Interviewer: What surface does this 89-residue minibinder cover on its target, a FAS1-like dehydratase domain-containing protein?

Target sequence: MTDALDIDHLRQWIGRSEQATDLVTPQLVKGLRATLFLDIGRPAAGDAAPFTAHWCLGQPVYPMDQLGPDGHPTRGGFLPPVPLPRRMWAGGELQFVDTLEVGDEVTRTSTIGDVTIKQGSTGTLCFVTVNHEITTPRGVAIRDRQDIVYRDVPPPSSATAAPTKPAAAPPAAKHRESHLADPVLLFRYSALTFNGHRIHYDRDYVTKVEGYPGLIVHGPMQAALLVEFAAKLKGSAPKTFSYRGVQPLFDGADFSVNANETATGLDLWTANADGVPTMKATAGW

Starting binder: RALIVLDFEGSDKVIAIPVDDDNLDAAVVQSAVDAFEAADDGDGVVTLDEFREQAEKSPYWPLFSKELNSPIGKSFSPEARFRLTVYWE

Predicted starting complex, target first:
């Protein structure tokens, strides 16, 4: 036995769950519609919420003294206590079974699905699967799966490997809409999701501590825009929506929401002002 | 930053290709995904040999070959089957 991690201890988290409840209100729906560039309207009981409204519901609320230096709550509790410093996320996968409606009491049940340790070529890895199930009074509405890997500090030489050729040109888009990545837009989405992560609003932090050239547009907001675009183009919500971030999108310039038809649905992506993709997605019906 | 993981069913080992350069991570990941999809017959599982054949065509082959030829990478047979997953930070 040469494993520095106690896998038997960490696997005790499998099957642990937590719940959060919240209410889909007219004000939440109005705010989210406005932020996603949708017609705001006058949402009333029974009206459909935007497809990713569950990301605005039941978010954890902690006193200021329980937040970390990046603005997130300090780590604890629900996720296994993996003693590896880097936490990385695979993209997201959403299954839409039903819609959330104004007036719904919504419950998110989050469950640790699996915890595994594997030896990778660059060191030990710990994989954690989290399954979210969003329910309304009518039953299951959304399944939202996230896969997490924990790793050690990367080796210095692998962090500097150079490519042999430049990146390919971005694909042409048949369908396209553009928006300004305005700091007010970013504030609105952080407020709606109760997301205190400083990279989205604190320019000194994001440039001086994280080393990025500007504020970062939320991955979830990009995904939200893409799923709404998919539904607009096809006339109905997708059944499946898979998405992954491909590079950061920064404030201060336009970005675009793009789609092309495929045999089975849509390929979608966001792109920065230079046309370089920042998030990619597929939607299926 | 990204981590490309070749996950072999039933193994306690993986081939992990880190892409820790924020300027390159998107292009490298897309090239790996393209190589995997070119080898995939539609079941989402590819042999190491099939992936290598497609990945050799990539402008980023030096990054892929470093991990494929590592001691852990060499421990897998050419016929070993894997799924590809990409993780982001």
């Amino acid at each position: 036995m040469t494993d520095a991690l106690d896998i038997d201890h960490l696997r005790q988290w499998i099957g642990r769950s937590e719940q959060a409840t919240d209410l889909v209100t007219p004000q939440l729906v109005k705010g989210l519609r406005a932020t996603l560039f949708l017609d705001i309207g006058r949402p009333a009981a029974g009206d459909a919420a935007p497809f990713t409204a569950h990301w605005c519901l039941g978010q954890p609320v902690y006193p200021m003294d329980q937040l970390g230096p990046d603005g997130h709550p300090t780590r604890g509790g629900f996720l296994p206590p993996v003693p590896l410093p880097r936490r990385m996320w695979a993209g997201g996968e959403l299954q839409f079974v039903d819609t959330l409606e104004v007036g719904d009491e919504v419950t998110r049940t989050s469950t640790i699905g699996d915890v595994t340790i594997k030896q990778g070529s660059t060191g030990t890895l710990c994989f954690v699967t989290v399954n979210h199930e969003i329910t309304t009074p009518r039953g299951v509405a959304i399944r939202d799966r996230q896969d997490i890997v924990y790793r050690d500090v990367p080796p210095p030489s692998s962090a500097t490997a150079a490519p042999t050729k430049p990146a390919a040109a971005p694909p042409a888009a048949k369908h396209r809409e553009s928006h300004l990545a305005d700091p007010v837009l970013l504030f609105r989405y952080s407020a709606l999701t109760f997301n205190g992560h400083r990279i989205h609003y604190d320019r000194d932090y994001v440039t001086k501590v994280e080393g990025y050239p500007g504020l970062i547009v939320h991955g979830p907001m990009q995904a939200a825009l893409l799923v709404e675009f998919a539904a607009k183009l096809k006339g109905s919500a997708p059944k499946t929506f898979s998405y992954r971030g491909v590079q950061p999108l920064f404030d201060g310039a336009d970005f675009s929401v793009n789609a092309n038809e495929t045999a089975t649905g849509l390929d979608l992506w966001t792109a920065n002002a230079d046309g370089v993709p920042t998030m990619k997605a597929t939607a299926g019906w | 930053r990204a981590l490309i993981v070749l996950d072999f069913e039933g193994s306690d080992k993986v081939i992990a290709i880190p892409v820790d350069d924020d300027n390159l991570d998107a292009a490298v990941v897309q090239s790996a995904v393209d190589a995997f999809e070119a080898a995939d017959d539609g079941d989402g599982v590819v042999t190491l040999d099939e992936f290598r054949e497609q990945a050799e065509k990539s402008p980023y082959w030096p990054l892929f070959s470093k991990e494929l030829n590592s001691p852990i990478g060499k421990s897998f047979s050419p016929e070993a089957r894997f799924r590809l997953t990409v993780y982001w930070e």

Designer: It covers several strands and adjoining loops, where the target's hydrophobic M88, W89, F127 and V149 lie near its basic R86, K118 and R151. All the structures and outcomes we discuss are computed, with none measured in a laboratory. Each mutant is compared with the reference, the best design so far.

Interviewer: What happens with T85D/Y87I?

Designer: In the binder's third strand, T85 grazes target A90, while Y87 rests against target M88, W89, A90, F127, D147, I148 and V149. Predicted binding is greatly reduced, and no reliable complex emerges. Isoleucine may cover too little of that patch, though the added charge could also matter.

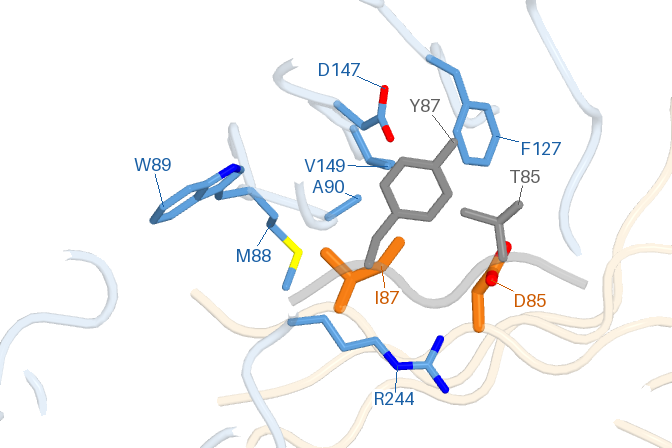
Y87I and T85D near target M88, W89, A90 and F127, with old side chains gray, new ones orange and target residues blue. Throughout, dashed lines are the polar contacts of just the one model drawn; some don't hold up in repeat predictions, and the text doesn't count them.

Interviewer: And A26V/Y87N?

Designer: Binder Y87 changes again, along with A26, which brushes target V246 and Q247 from the first helix. The mutant is far less likely to bind, by the model, and its placement is uncertain. Small, polar asparagine is probably a poor match for the largely hydrophobic patch.

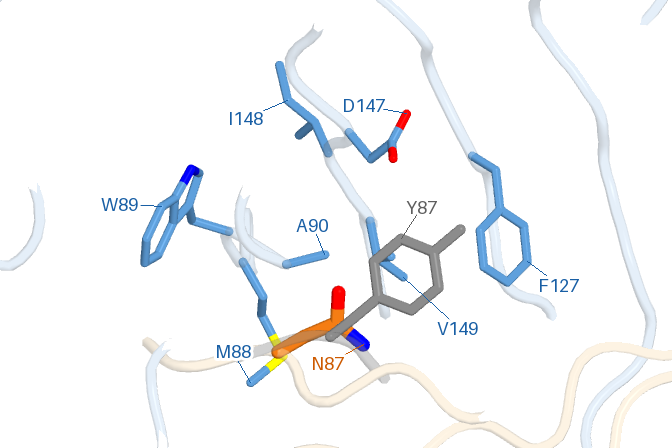
Y87N among target M88, W89, F127 and V149.

Interviewer: What about Q30Y/S70N?

Designer: Q30, in the binder's first helix, hydrogen-bonds to target K280, and loop residue S70 just reaches target S121. Predicted binding is improved, making this the reference. Y30 lies against target V246, P277 and K280, while N70 hydrogen-bonds to target S121, which loses its bond to binder A16. Binder E37 also gains a salt bridge to target R244. The ring's broader packing may help, but neither mutation is tested alone.

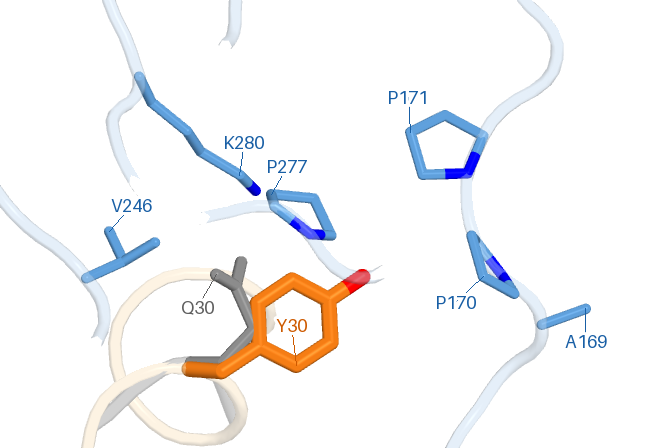
Q30Y beside target V246, P277 and K280.

Interviewer: How does L3E/Y87I fare?

Designer: L3, in the binder's first strand, touches target M88, L125, V149 and R151, adjoining the patch under binder Y87. Predicted affinity decreases sharply, with no dependable pose. Both mutations plausibly thin the hydrophobic cover. Each Y87 replacement so far has a companion mutation, but the shared result points toward the tyrosine.

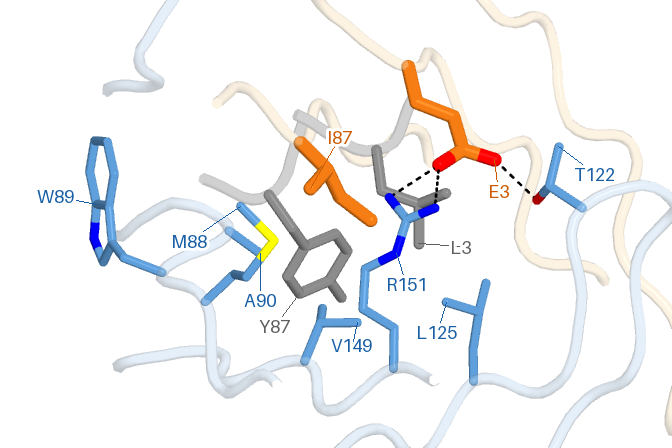
Y87I and L3E near target M88, L125, V149 and R151.

Interviewer: What does F8Y/D12S/D25A do?

Designer: Binder F8, in the first strand, and D12, in a loop, use their backbones to hydrogen-bond with target K118 and Q119, respectively. Binder D25 skims target Y212. Predicted binding is much reduced, and the model cannot place the binder confidently. Backbone bonds can survive side-chain changes, so the contacts don't explain this.

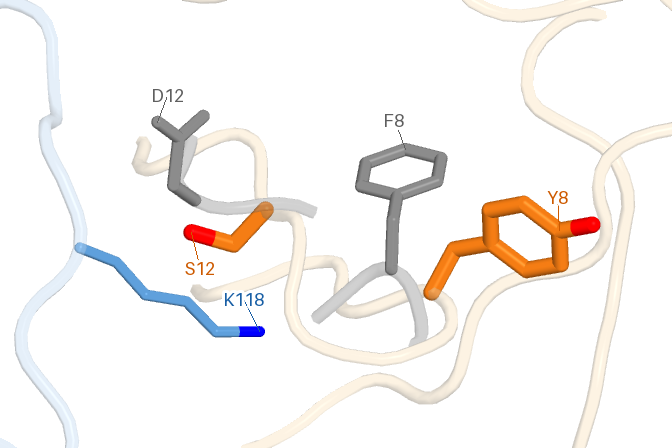
D12S and F8Y with target K118.

Interviewer: And V5A/D21N/D25I?

Designer: V5, in the binder's first strand, meets target F127. Of the binder's two loop aspartates, D21 has no lasting contact and D25 only skims target Y212. Predicted affinity decreases. A5 loses its contact, N21 gains none, and I25 just reaches target P248. Alanine may be too short to meet the phenylalanine ring.

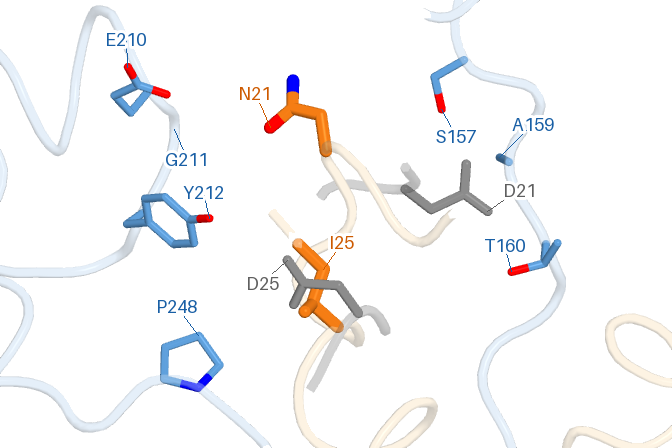
D21N and D25I near target S157, Y212 and P248.

Interviewer: What comes of E67R/R83K?

Designer: E67, in the binder's third helix, hydrogen-bonds to target S121, while R83, in its third strand, has no stable target partner. Predicted binding is greatly improved, and this becomes the reference. Yet R67 bonds to the same serine and K83 still has no partner. Elsewhere, binder V14 and V33 gain packing against target F127 and R244, respectively, and binder E37 loses its salt bridge. The effect may be indirect, since the mutated residues' contacts don't account for it.

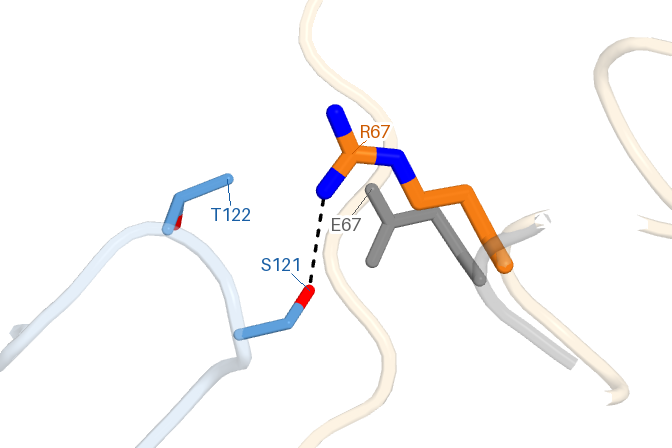
E67R beside target S121 and T122.

Interviewer: How about V5L/P62A?

Designer: Binder V5 touches target F127, and P62, in the third helix, touches target T164. By the model, this mutant is much less likely to bind, and it has no trustworthy pose. Taken with the V5A mutant, that could mean valine's size suits the site, although losing a rigid proline is another possible cause.

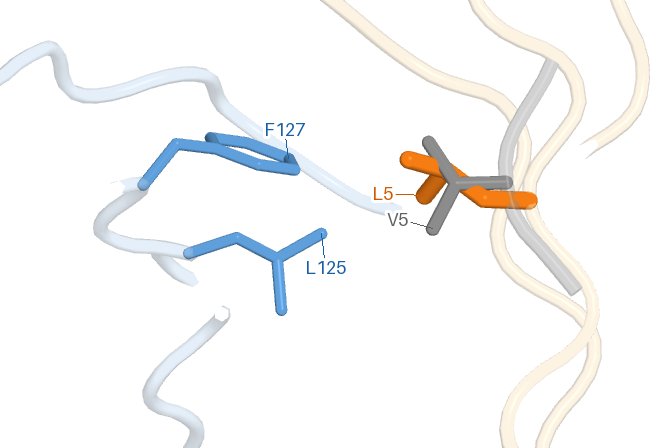
V5L next to target L125 and F127.

Interviewer: And E56K/P59F?

Designer: E56, in the binder's second helix, lightly touches target K165. Binder loop residue P59 sits against target P163 and K165 and makes backbone hydrogen bonds with T164 between them. Predicted binding is reduced. F59 keeps the packing but loses those bonds, K56 has no steady contact, and neighboring contacts drop away. Proline may hold the loop in shape, and the new lysine may repel target K165.

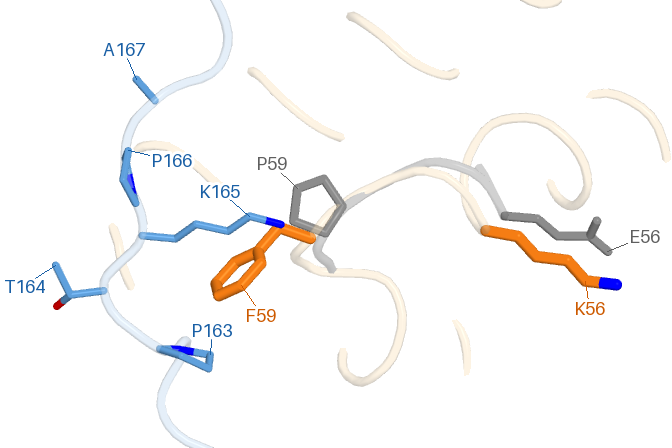
P59F and E56K along target P163, T164 and K165.

Interviewer: What happens with L24F/Y30F?

Designer: Binder loop residue L24 contacts target T160 and A161. Binder Y30 lies against target V246 and P277, with a backbone hydrogen bond to that valine. There is a large decrease in predicted affinity. F30 retains the packing without the bond, and F24 switches to target Q247. Binder K57 and P59 also lose contacts, suggesting a shifted fit that either mutation could cause.

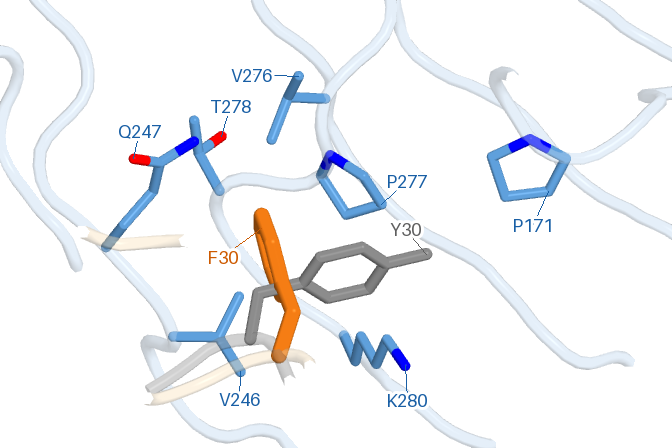
Y30F near target V246, P277 and K280.

Interviewer: What about D20G/A26Y/R67E?

Designer: Binder loop residue D20 forms a salt bridge with target R151, A26 rests on target Q247, and R67 bonds to target S121. Predicted affinity increases, so all three mutations enter the reference. Y26 packs against target Y212 and P248 and hydrogen-bonds to that tyrosine. G20 makes no lasting contact, but binder D21 now pairs with target R86 and R151, perhaps because glycine frees the loop. Both gains plausibly help. The restored E67 hardly reaches target S121, so arginine there appears dispensable in this setting.

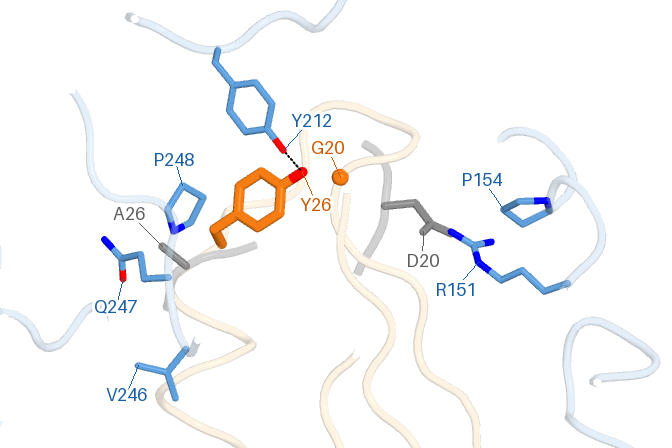
A26Y and D20G with target R151, Y212 and P248.

Interviewer: How does Y26I/E89Q compare?

Designer: Binder Y26 has those contacts with target Y212 and P248, while the binder's terminal E89 touches target M88 and forms a salt bridge with target R86. The model finds this mutant less likely to bind. I26 keeps only target P248, and Q89 only target M88. Isoleucine lacks tyrosine's reach and hydroxyl, and glutamine lacks the charge, so either loss might matter.

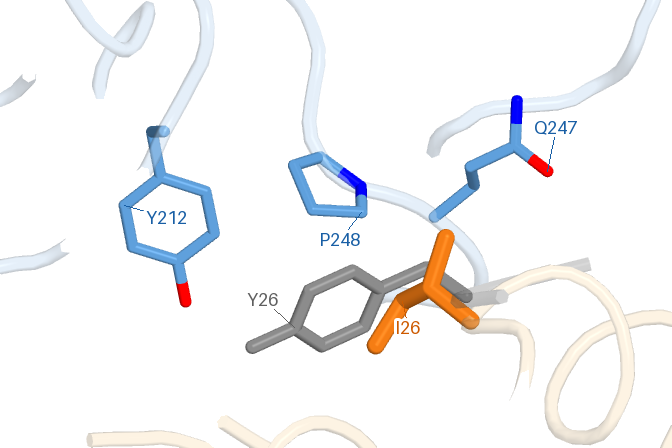
Y26I beside target Y212, Q247 and P248.

Interviewer: And L24Q/K57R/E89N?

Designer: Binder L24 touches target A161, the backbone of K57 in the second helix bonds to target K165, and E89 pairs with target R86. Predicted binding is essentially unchanged, and the reference stays. Q24 grazes target E210 and G211, and R57 preserves the backbone bond. N89 loses the salt bridge but bonds to the backbone of target R87 and touches target M88 and W89, which may compensate.

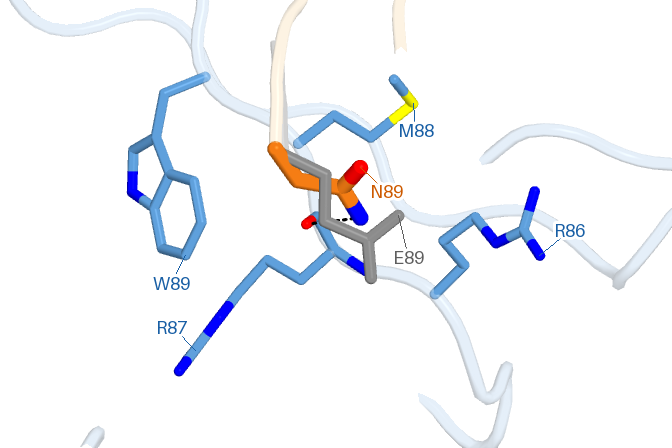
E89N with target R86, R87, M88 and W89.

Interviewer: What does L3H/L63F do?

Designer: Binder L3 lies against target M88 and R151, and L63, in the third helix, against target A161. Predicted binding is reduced. Both positions keep their partners, and H3 even adds a hydrogen bond to target R151, so the contacts offer no clear explanation. Burying a polar histidine or fitting a bulkier phenylalanine may carry a cost.

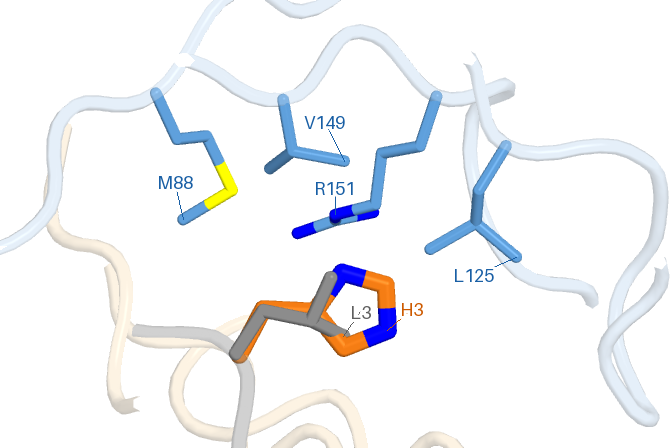
L3H among target M88, L125, V149 and R151.

Interviewer: Which design is best overall?

Designer: It is the one carrying D20G/A26Y/Q30Y/S70N/R83K, with position 67 back at its original glutamate. Its predicted binding is greatly improved over the start.

Final binder: RALIVLDFEGSDKVIAIPVGDDNLDYAVVYSAVDAFEAADDGDGVVTLDEFREQAEKSPYWPLFSKELNNPIGKSFSPEARFKLTVYWE

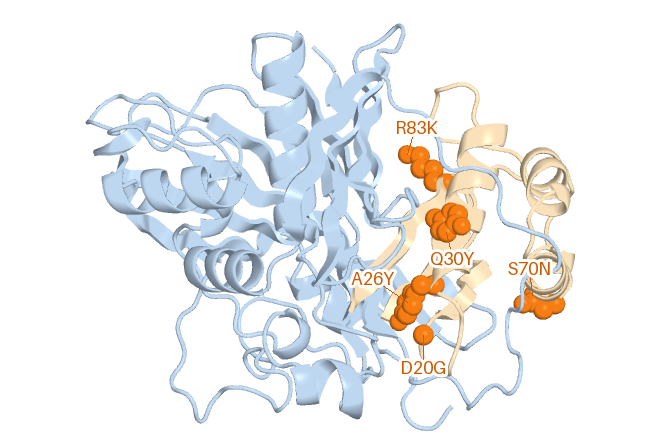
The whole final complex, with the target pale blue, the binder pale orange and side chains that differ from the start as orange spheres.

Interviewer: So what does this target want from a binder?

Designer: Because the mutations come in groups, each preference is an inference. The predictions favor a hydrophobic center, with binder Y87 over target M88, W89, F127 and V149, supported by leucine at binder position 3 and valine at 5. Beside it, binder W88 pairs its backbone with target W89.

In the binder's first helix, they favor tyrosines at 26 and 30, the first engaging target Y212 and P248, the second target V246. They also favor glycine at binder position 20, beside an aspartate at 21 facing target R86 and R151, and proline at binder position 59 along the target loop around T164. Binder position 89 appears to accept either a salt-bridging glutamate or a hydrogen-bonding asparagine.

On the binder, the predictions argue against smaller side chains at 87, polar or charged ones at 3, resizing the valine at 5, and phenylalanine in the loops at 24 or 59.